Varying an antibody against dynein light chain

The surface this antibody covers on dynein light chain is mostly beta strand, bordered by loops and a stretch of helix. It mixes exposed aromatic and aliphatic side chains with a few charged ones.

The target sequence is: MAASRKAIHYYPLIRHADLCEETKHECVEIIVASCEKFPSNHEAAAKQIKETLDKRCGPSWHCVVGETFALEISYETKNIIYMFLNSNLGVCAWKCS

The binder is an antibody Fv, and its starting sequence is: VH: QVQLVQSGAEVKKPGSSVKVSCKASGYTFRDSIIHWVRQAPGQGLEWMGEIIIMFDTADYNQRFKGRVTITADESTSTAYMELSSLRSEDTAVYYCARESLHGRIGFDIWGQGTLVTVSS VL: DIVMTQTPLSLSVTPGQPASISCRSSQSPVETGYLLLLHWYLQKPGQSPQLLIYEDSKRASGVPDRFSGSGSGTDFTLKISRVEAEDVGVYYCMQEAENSLTFGQGTKLEIK

A model of the two together, with the target as the first chain:
């Protein structure tokens, strides 16, 4: 039986990126694809983002996905992105070994 | 009460610098972006730049050719905008404005404005 | 850079009548692949700007329901169903995109 839920297309808006351009493009691609795959399950999206980033960009990535969150973290220089998908879904991904 | 309160009007000579302050109260300063917008007499609004408080990162409208510096002090909940090498066409009202870091809701709180007059 | 073009630049309206202000962007999300958000502000005489509409069509807190925003692609519209004397001022659209915030030129609304 075909899934009944609507396909969701996310347009990214990068709010902050301290990444080289190659990694930035990879992060945006991975984040958008993962959130489109799990539009109703932010935990599953975050898990896939983290796992895909670890595989493609080296460990150890961390990720938060949600409409509202506060954040205080340490991260490796040139290894953080904070972006929105459409107007309200926030994603922060960072690397910290 | 959420508010942004700016420093008072200034009169400056060409070639000098001005530093305008913007003190936030009534909300978590770290969860915001502070924007600076100016308005010359009888003219429209012009975005100058922003600072993302959480990341202590500023970004600028390139029209100002590196003359603007935006900073923030979390301990005092205050943002600053410094404009250097002032010219007569920099005479304007300078506004700070808040945008939520957690959504793209536009500038929901504005300061009262600071008139900077540049004259010989 | 994205350019925002407002029309008309000046508008004179009889109280109780509708008003409409248009804003056109030079680029769209289809062309860029990135989000473009459109907000509307009102600057009443002698005051700081105030947010009216955000994310194209959402009313800010305290804004009367006679104000509405709509739009898609590159074309956005602010409508006032019944203009009141307190609505005088200059209306600005603003686009928000990656590393870019641009205001339209403004539309001055006056009572006829």
């Amino acid at each position: 039986m075909a899934a009944s839920r609507k396909a969701i297309h996310y347009y990214p808006l990068i709010r902050h990126a301290d990444l080289c351009e190659e990694t930035k493009h990879e992060c945006v691609e991975i984040i958008v694809a993962s959130c489109e795959k799990f539009p109703s399950n932010h935990e599953a999206a975050a898990k896939q983002i983290k796992e895909t980033l670890d595989k493609r960009c080296g460990p150890s990535w961390h990720c938060v996905v949600g409409e509202t969150f506060a954040l205080e973290i340490s991260y490796e220089t040139k290894n953080i992105i904070y972006m929105f998908l459409n107007s309200n879904l926030g994603v922060c991904a960072w690397k910290c070994s | 009460q959420v508010q942004l309160v700016q420093s008072g009007a200034e009169v400056k000579k060409p070639g000098s610098s001005v530093k305008v302050s913007c003190k936030a109260s009534g909300y978590t300063f770290r969860d915001s972006i502070i924007h600076w917008v100016r308005q010359a007499p009888g003219q429209g609004l012009e975005w100058m730049g922003e600072i993302i408080i959480m990341f202590d990162t500023a970004d600028y409208n390139q029209r100002f050719k590196g003359r603007v510096t935006i900073t923030a002090d979390e301990s005092t909940s205050t943002a600053y905008m410094e404009l250097s090498s002032l010219r007569s066409e920099d005479t304007a009202v300078y506004y700070c404005a808040r945008e939520s870091l957690h959504g793209r809701i536009g500038f929901d709180i504005w300061g009262q404005g600071t008139l900077v007059t540049v004259s010989s | 850079d994205i350019v925002m073009t407002q029309t008309p630049l000046s508008l004179s309206v009889t109280p109780g009548q509708p008003a409409s202000i248009s804003c056109r962007s030079s680029q769209s999300p289809v062309e860029t692949g990135y989000l473009l958000l459109l907000h509307w502000y009102l600057q009443k005489p002698g005051q700081s700007p105030q947010l009216l509409i955000y994310e194209d069509s959402k009313r800010a807190s305290g804004v009367p329901d006679r104000f509405s925003g709509s739009g898609s692609g590159t074309d956005f519209t602010l409508k006032i169903s019944r203009v009141e004397a307190e609505d005088v001022g200059v209306y600005y659209c603003m686009q928000e995109a990656e590393n870019s915030l641009t205001f339209g030129q403004g539309t001055k609304l006056e009572i006829k």

HC and LC mark the binder's heavy and light chains, numbered sequentially rather than by an antibody scheme. All structures and binding outcomes here are computed, not measured. Each design is compared with the parent, the best design up to that point.

Does HC I33D + HC F55I favor binding or disfavor it? HC Ile33 grazes target Arg15, while HC Phe55 rests against target His16, Ile80 and Tyr82. The pair strongly disfavors predicted binding, and no reliable pose emerges. Losing the aromatic ring or adding an acid could be responsible, and neither change is kept.

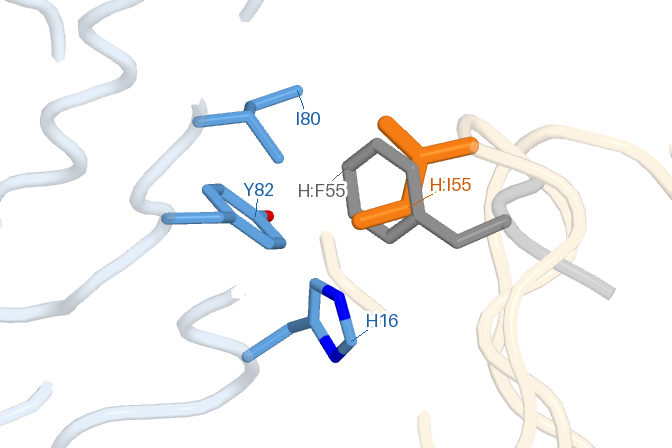
HC F55I, with the old side chain in gray, the new one in orange, and target His16, Ile80 and Tyr82 in blue. Dashes in these pictures mark polar contacts in a single prediction; some don't hold up in repeat predictions, and the text doesn't count them.

What does HC H102N + LC L35F do to binding? HC His102 hydrogen-bonds to the backbone of target Phe69. LC Leu35 nestles among target Tyr11, Leu13 and Asn86 and makes a backbone hydrogen bond with target Pro12. The pair impairs predicted binding and leaves the binder's placement uncertain. Phenylalanine may be too bulky for the leucine's niche, though the shorter asparagine could also contribute.

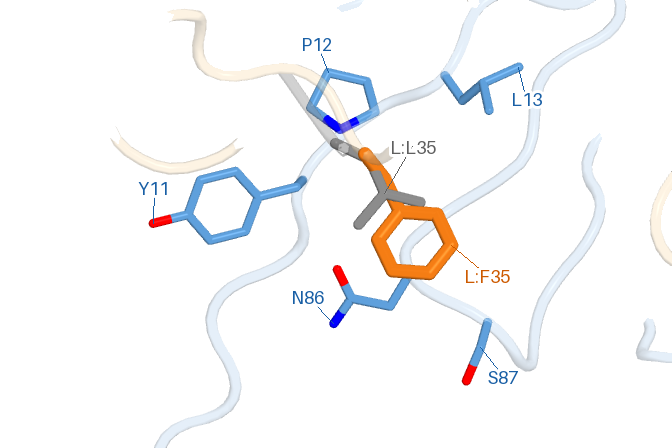
LC L35F beside target Tyr11, Pro12, Leu13 and Asn86.

Is HC H102F + LC G33S helpful, harmful or neutral? The histidine has its bond to target Phe69, and LC Gly33 brushes target Tyr11 and Pro12. The prediction is about neutral, so the parent stays. The pose shifts, putting HC Phe102 against target Ile14, Lys24 and Val28 and LC Ser33 just within reach of target Phe84. Other binder residues lose packing on target Tyr11, Ile14 and His16, so gains and losses may cancel.

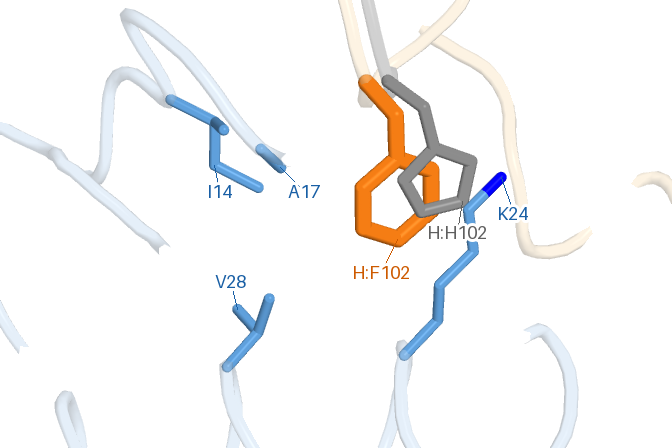
HC H102F with target Ile14, Lys24 and Val28, the old binder overlaid on the new pose.

Can you order HC F55S + LC L35I without worrying about losing binding? These replace the ring on target His16, Ile80 and Tyr82 and the leucine among target Tyr11, Leu13 and Asn86. No, predicted binding drops sharply. The complex has no well-defined arrangement. Serine probably cannot replace the ring's packing, and isoleucine's branch near the backbone may fit poorly too.

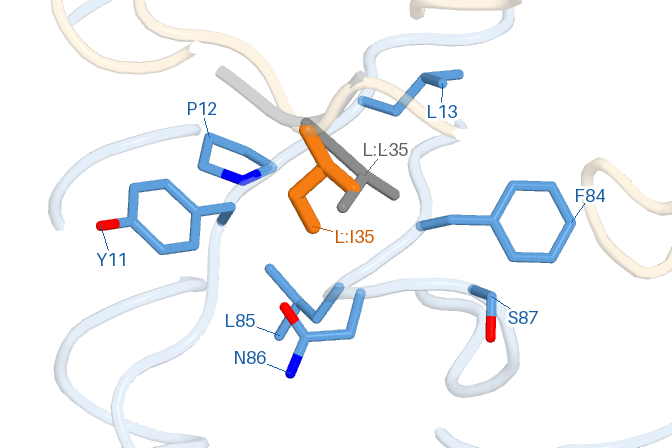
LC L35I overlaid on the parent's pose, with target Tyr11, Pro12, Leu13 and Asn86.

Should you prioritize LC P29T when choosing binders to make? LC Pro29, in CDR-L1, leans on target Tyr11. Yes, predicted binding rises greatly, and this becomes the parent. Threonine touches the same tyrosine, while HC Glu50 loses its salt bridge to target Arg15 and HC Arg104 leaves target Phe84. These contacts do not explain the gain, though removing proline may let the loop settle more comfortably.

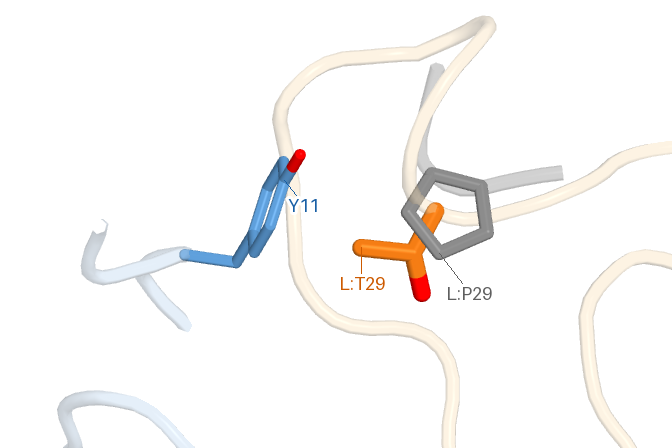
LC P29T next to target Tyr11.

Does HC T57S favor binding or disfavor it? HC Thr57, in CDR-H2, lies against target His16. Neither, the prediction suggests, and the parent stays. Serine hydrogen-bonds to that histidine, apparently an even trade for the packing it gives up.

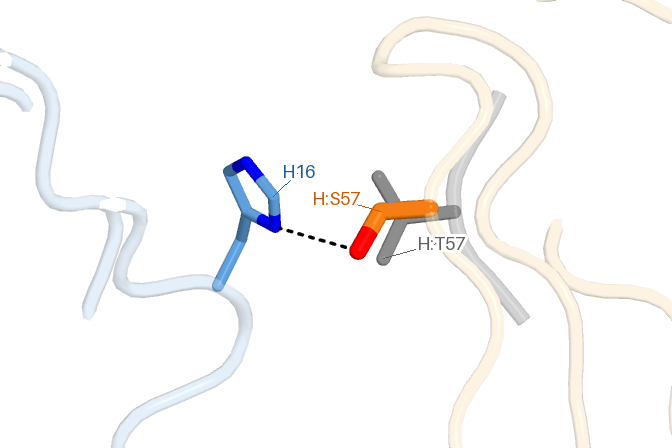
HC T57S next to target His16.

How does HC I52E affect binding? HC Ile52, in the same loop, also sits against target His16. The change severely impairs predicted binding. The binder adopts a different pose, with the glutamate forming a salt bridge to target Lys37. A charge seems poorly suited to the original packing site.

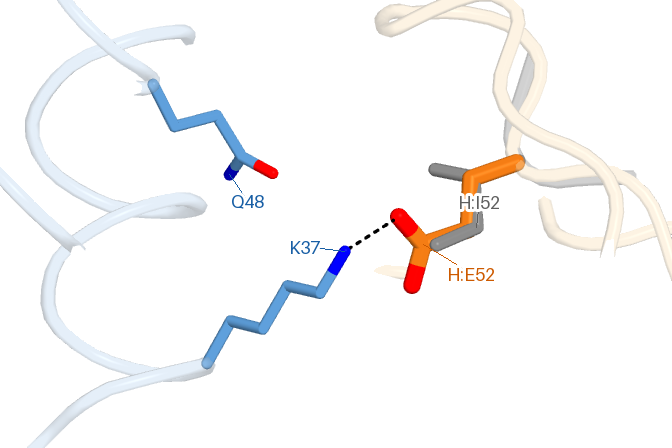
HC I52E with target Lys37 and Gln48, the old binder overlaid on the new pose.

Does HC I52P + LC G33K help, hurt or do neither? The isoleucine contacts target His16, and the glycine skims target Tyr11 and Pro12. Predicted binding is about the same, and the pair is not kept. Proline preserves the histidine contact, suggesting that a compact nonpolar residue suffices, and lysine stays peripheral. HC Arg104 regains target Phe84, while LC Glu55 loses its hydrogen bond to target Ser87.

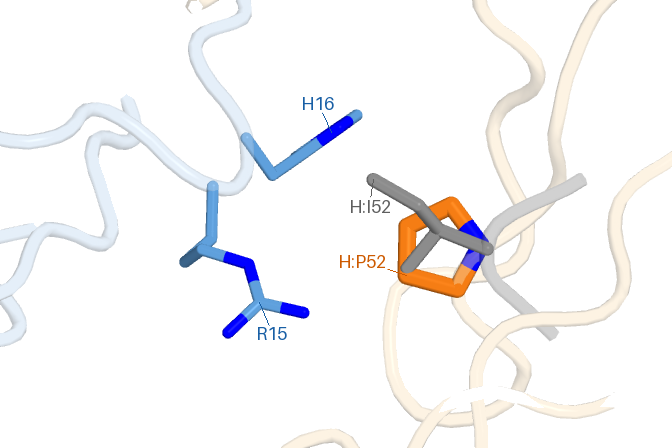
HC I52P beside target Arg15 and His16.

Can you order HC H102P + LC T29P without risking binding? HC His102 bonds to the backbone of target Phe69, and LC Thr29 rests on target Tyr11. No, binding is expected to fall steeply. No dependable pose is found. Undoing the earlier threonine gain could account for much of this, so the cost of proline in CDR-H3 is unclear.

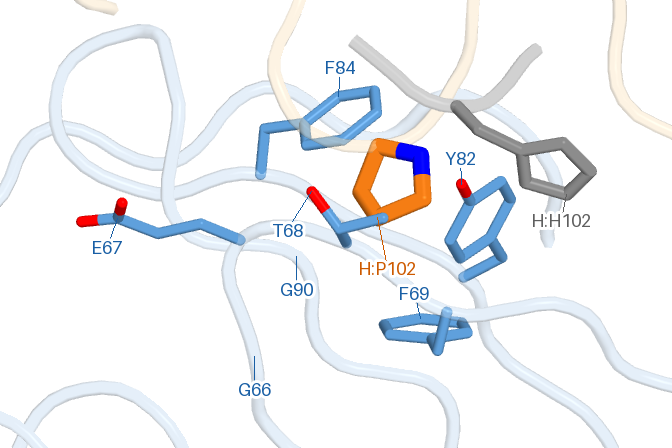
HC H102P near target Phe69, Tyr82 and Phe84.

Should HC I105E + LC G33V be a priority? HC Ile105 covers target Phe84 and Ser87, while LC Gly33 lightly meets target Tyr11 and Pro12. No, predicted binding is far weaker, with no clear placement. Putting a carboxylate against a phenyl ring is a plausible cause, but valine may also strain a loop that had glycine.

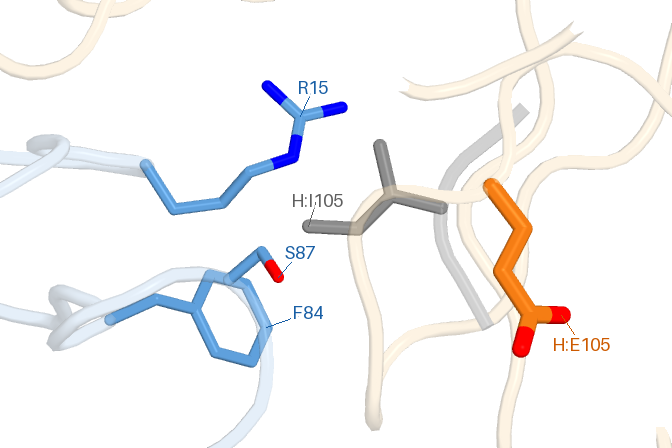
HC I105E with target Arg15, Phe84 and Ser87.

Does HC I52D + LC Y34K favor or disfavor binding? HC Ile52 meets target His16, and LC Tyr34 lies across target Pro12, Ile14 and Val28. The pair heavily disfavors computed binding, and the pose is unresolved. Both changes put charge where an uncharged side chain packed, so either could be costly.

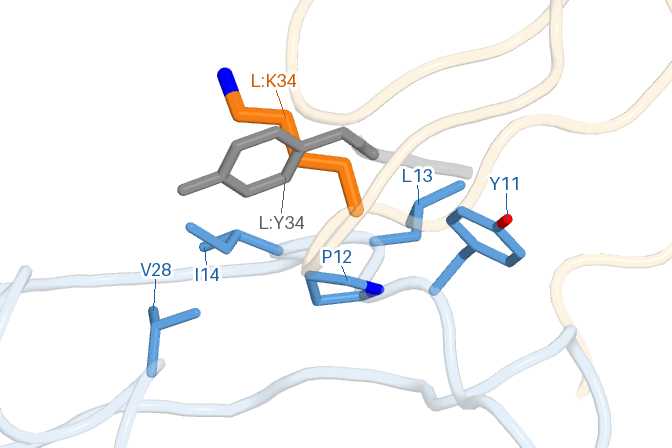
LC Y34K overlaid on the parent's pose, with target Pro12, Ile14 and Val28.

What happens to binding with HC F55T + LC E96Y? HC Phe55 sits on target His16, Ile80 and Tyr82, and LC Glu96 only just reaches target Arg15. Predicted binding is badly impaired, and no trustworthy structure results. Another small replacement for HC Phe55 accompanies a large loss, which suggests the ring matters, although the second change prevents a firm assignment.

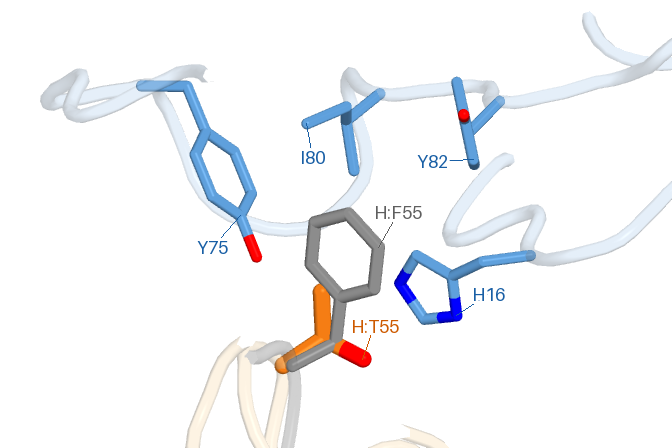
HC F55T overlaid on the parent's pose, with target His16, Tyr75, Ile80 and Tyr82.

Is LC Y34R a help, a hindrance or neutral? This tyrosine covers the nonpolar patch of target Pro12, Ile14 and Val28. The change hurts predicted binding greatly. Arginine makes only glancing contact with target Tyr11 and Pro12, and added HC contacts with target Arg15, Phe69 and Leu71 do not compensate. The patch probably needs a ring's broad surface more than a flexible, charged chain.

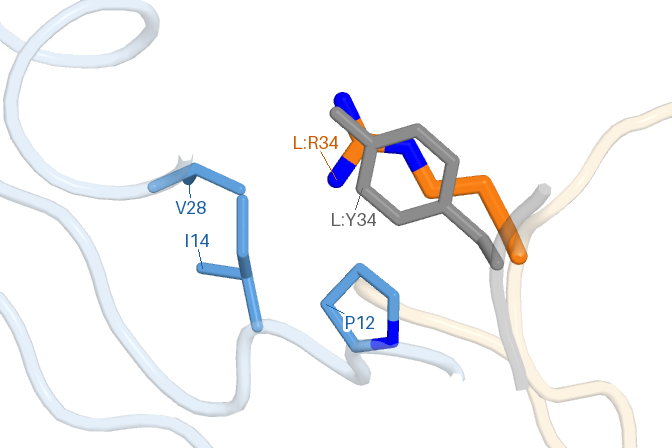
LC Y34R with target Pro12, Ile14 and Val28.

Can you order HC L101Y + LC V30F and expect binding to hold? HC Leu101 packs against target Tyr82 and hydrogen-bonds to it through the backbone, while LC Val30 grazes target Tyr11. No, predicted binding drops. The new tyrosine keeps both interactions and bonds to the backbone of target Phe69, and HC Met54 picks up target Leu71. LC Phe30 finds no stable partner. The contacts offer no clear reason for the decline.

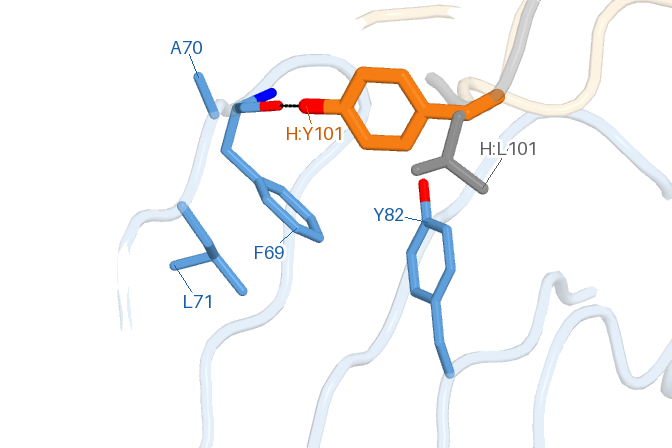
HC L101Y among target Phe69, Ala70, Leu71 and Tyr82.

Does LC L37V deserve priority? LC Leu37 rests against target Ser87. No, modeled binding falls. The shorter valine hardly reaches the serine, which may leave a gap. New contacts from HC Ile33, Glu50 and Ile52 to target Arg15 do not make up the difference.

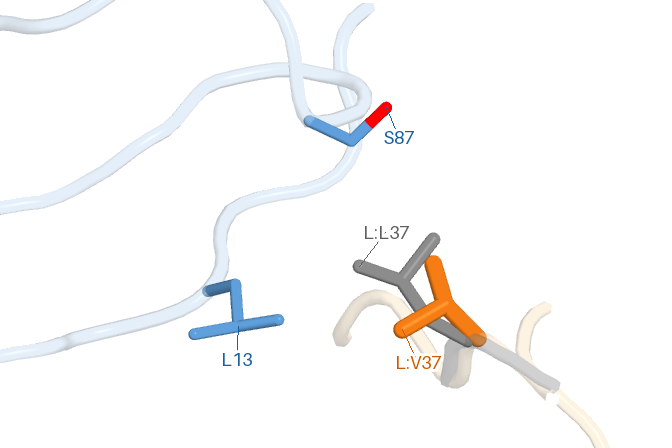
LC L37V beside target Leu13 and Ser87.

Does HC T57S + HC R104L favor binding or disfavor it? HC Thr57 leans on target His16, and HC Arg104 has no lasting target contact in this parent. The pair favors predicted binding and becomes the parent. Serine hydrogen-bonds to target His16, and leucine settles onto target Leu13, Phe84 and Ser87. Target Arg15 gains packing from HC Ile33 and a backbone hydrogen bond from HC Gly103. Since HC T57S alone is neutral, the leucine probably drives the gain by covering a largely hydrophobic patch.

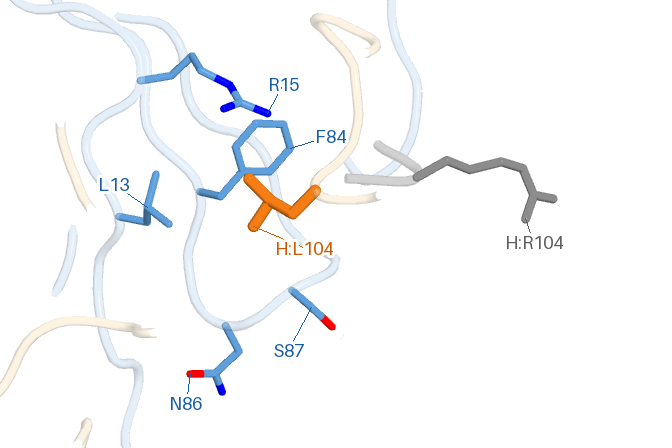
HC R104L with target Leu13, Phe84 and Ser87, the old binder overlaid on the new pose.

What does HC S100Q + HC G103T do to binding? HC Ser100 brushes target Arg15, to which HC Gly103 makes its backbone hydrogen bond. The pair enhances predicted binding and is kept. Both new residues retain those roles, but their neighbors rearrange. HC Leu101 moves its backbone hydrogen bond from target Tyr82 to Arg15 and packs there too, HC His102 gains target Ala70, and HC Ser57 loses its bond to target His16. The pair may reshape CDR-H3 around the arginine, though neither change can be credited alone.

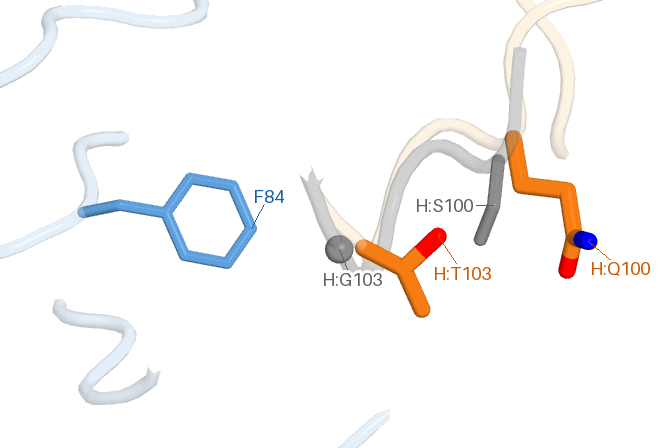
HC S100Q + HC G103T, with target Phe84.

That design is the best overall, with far better predicted binding than the start. It carries LC P29T + HC T57S + HC S100Q + HC G103T + HC R104L, and its modeled interface is well defined.

Its sequence is: VH: QVQLVQSGAEVKKPGSSVKVSCKASGYTFRDSIIHWVRQAPGQGLEWMGEIIIMFDSADYNQRFKGRVTITADESTSTAYMELSSLRSEDTAVYYCAREQLHTLIGFDIWGQGTLVTVSS VL: DIVMTQTPLSLSVTPGQPASISCRSSQSTVETGYLLLLHWYLQKPGQSPQLLIYEDSKRASGVPDRFSGSGSGTDFTLKISRVEAEDVGVYYCMQEAENSLTFGQGTKLEIK

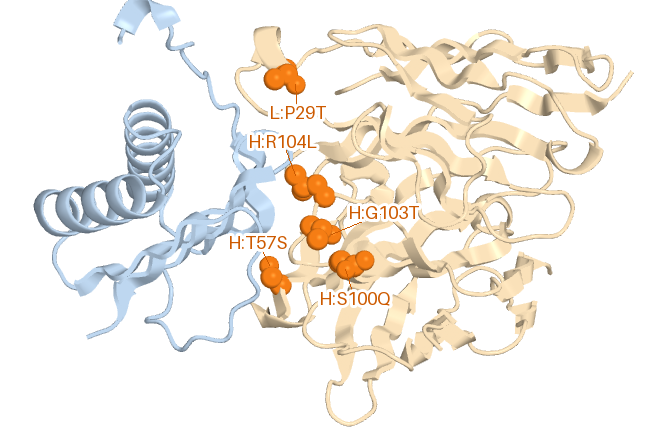
The whole final complex, with the target in pale blue, the binder in pale orange and side chains that differ from the start as orange spheres.

Against this target, the predictions favor nonpolar cover for the exposed strands. That means an aromatic ring at HC 55 over target His16, Ile80 and Tyr82, tyrosine at LC 34 by target Pro12, and leucines at HC 104, LC 35 and LC 37 around target Leu13. HC 52 and HC 105 appear best kept nonpolar. The evidence for HC 55, HC 105 and LC 35 comes only from paired changes. In the loops, the predictions prefer threonine to proline at LC 29, and glutamine at HC 100 together with threonine at HC 103.

Polar partners complete the best modeled interface. Target Arg15 takes salt bridges from HC Glu99 and LC Glu96 and backbone hydrogen bonds from CDR-H3, while HC Arg30 pairs with target Glu72 and LC Glu98 with target Lys24. The predictions argue against putting charge at packing positions such as HC 52 and LC 34, shrinking HC Phe55 or LC Leu37, and assuming that extra contacts alone make a better design.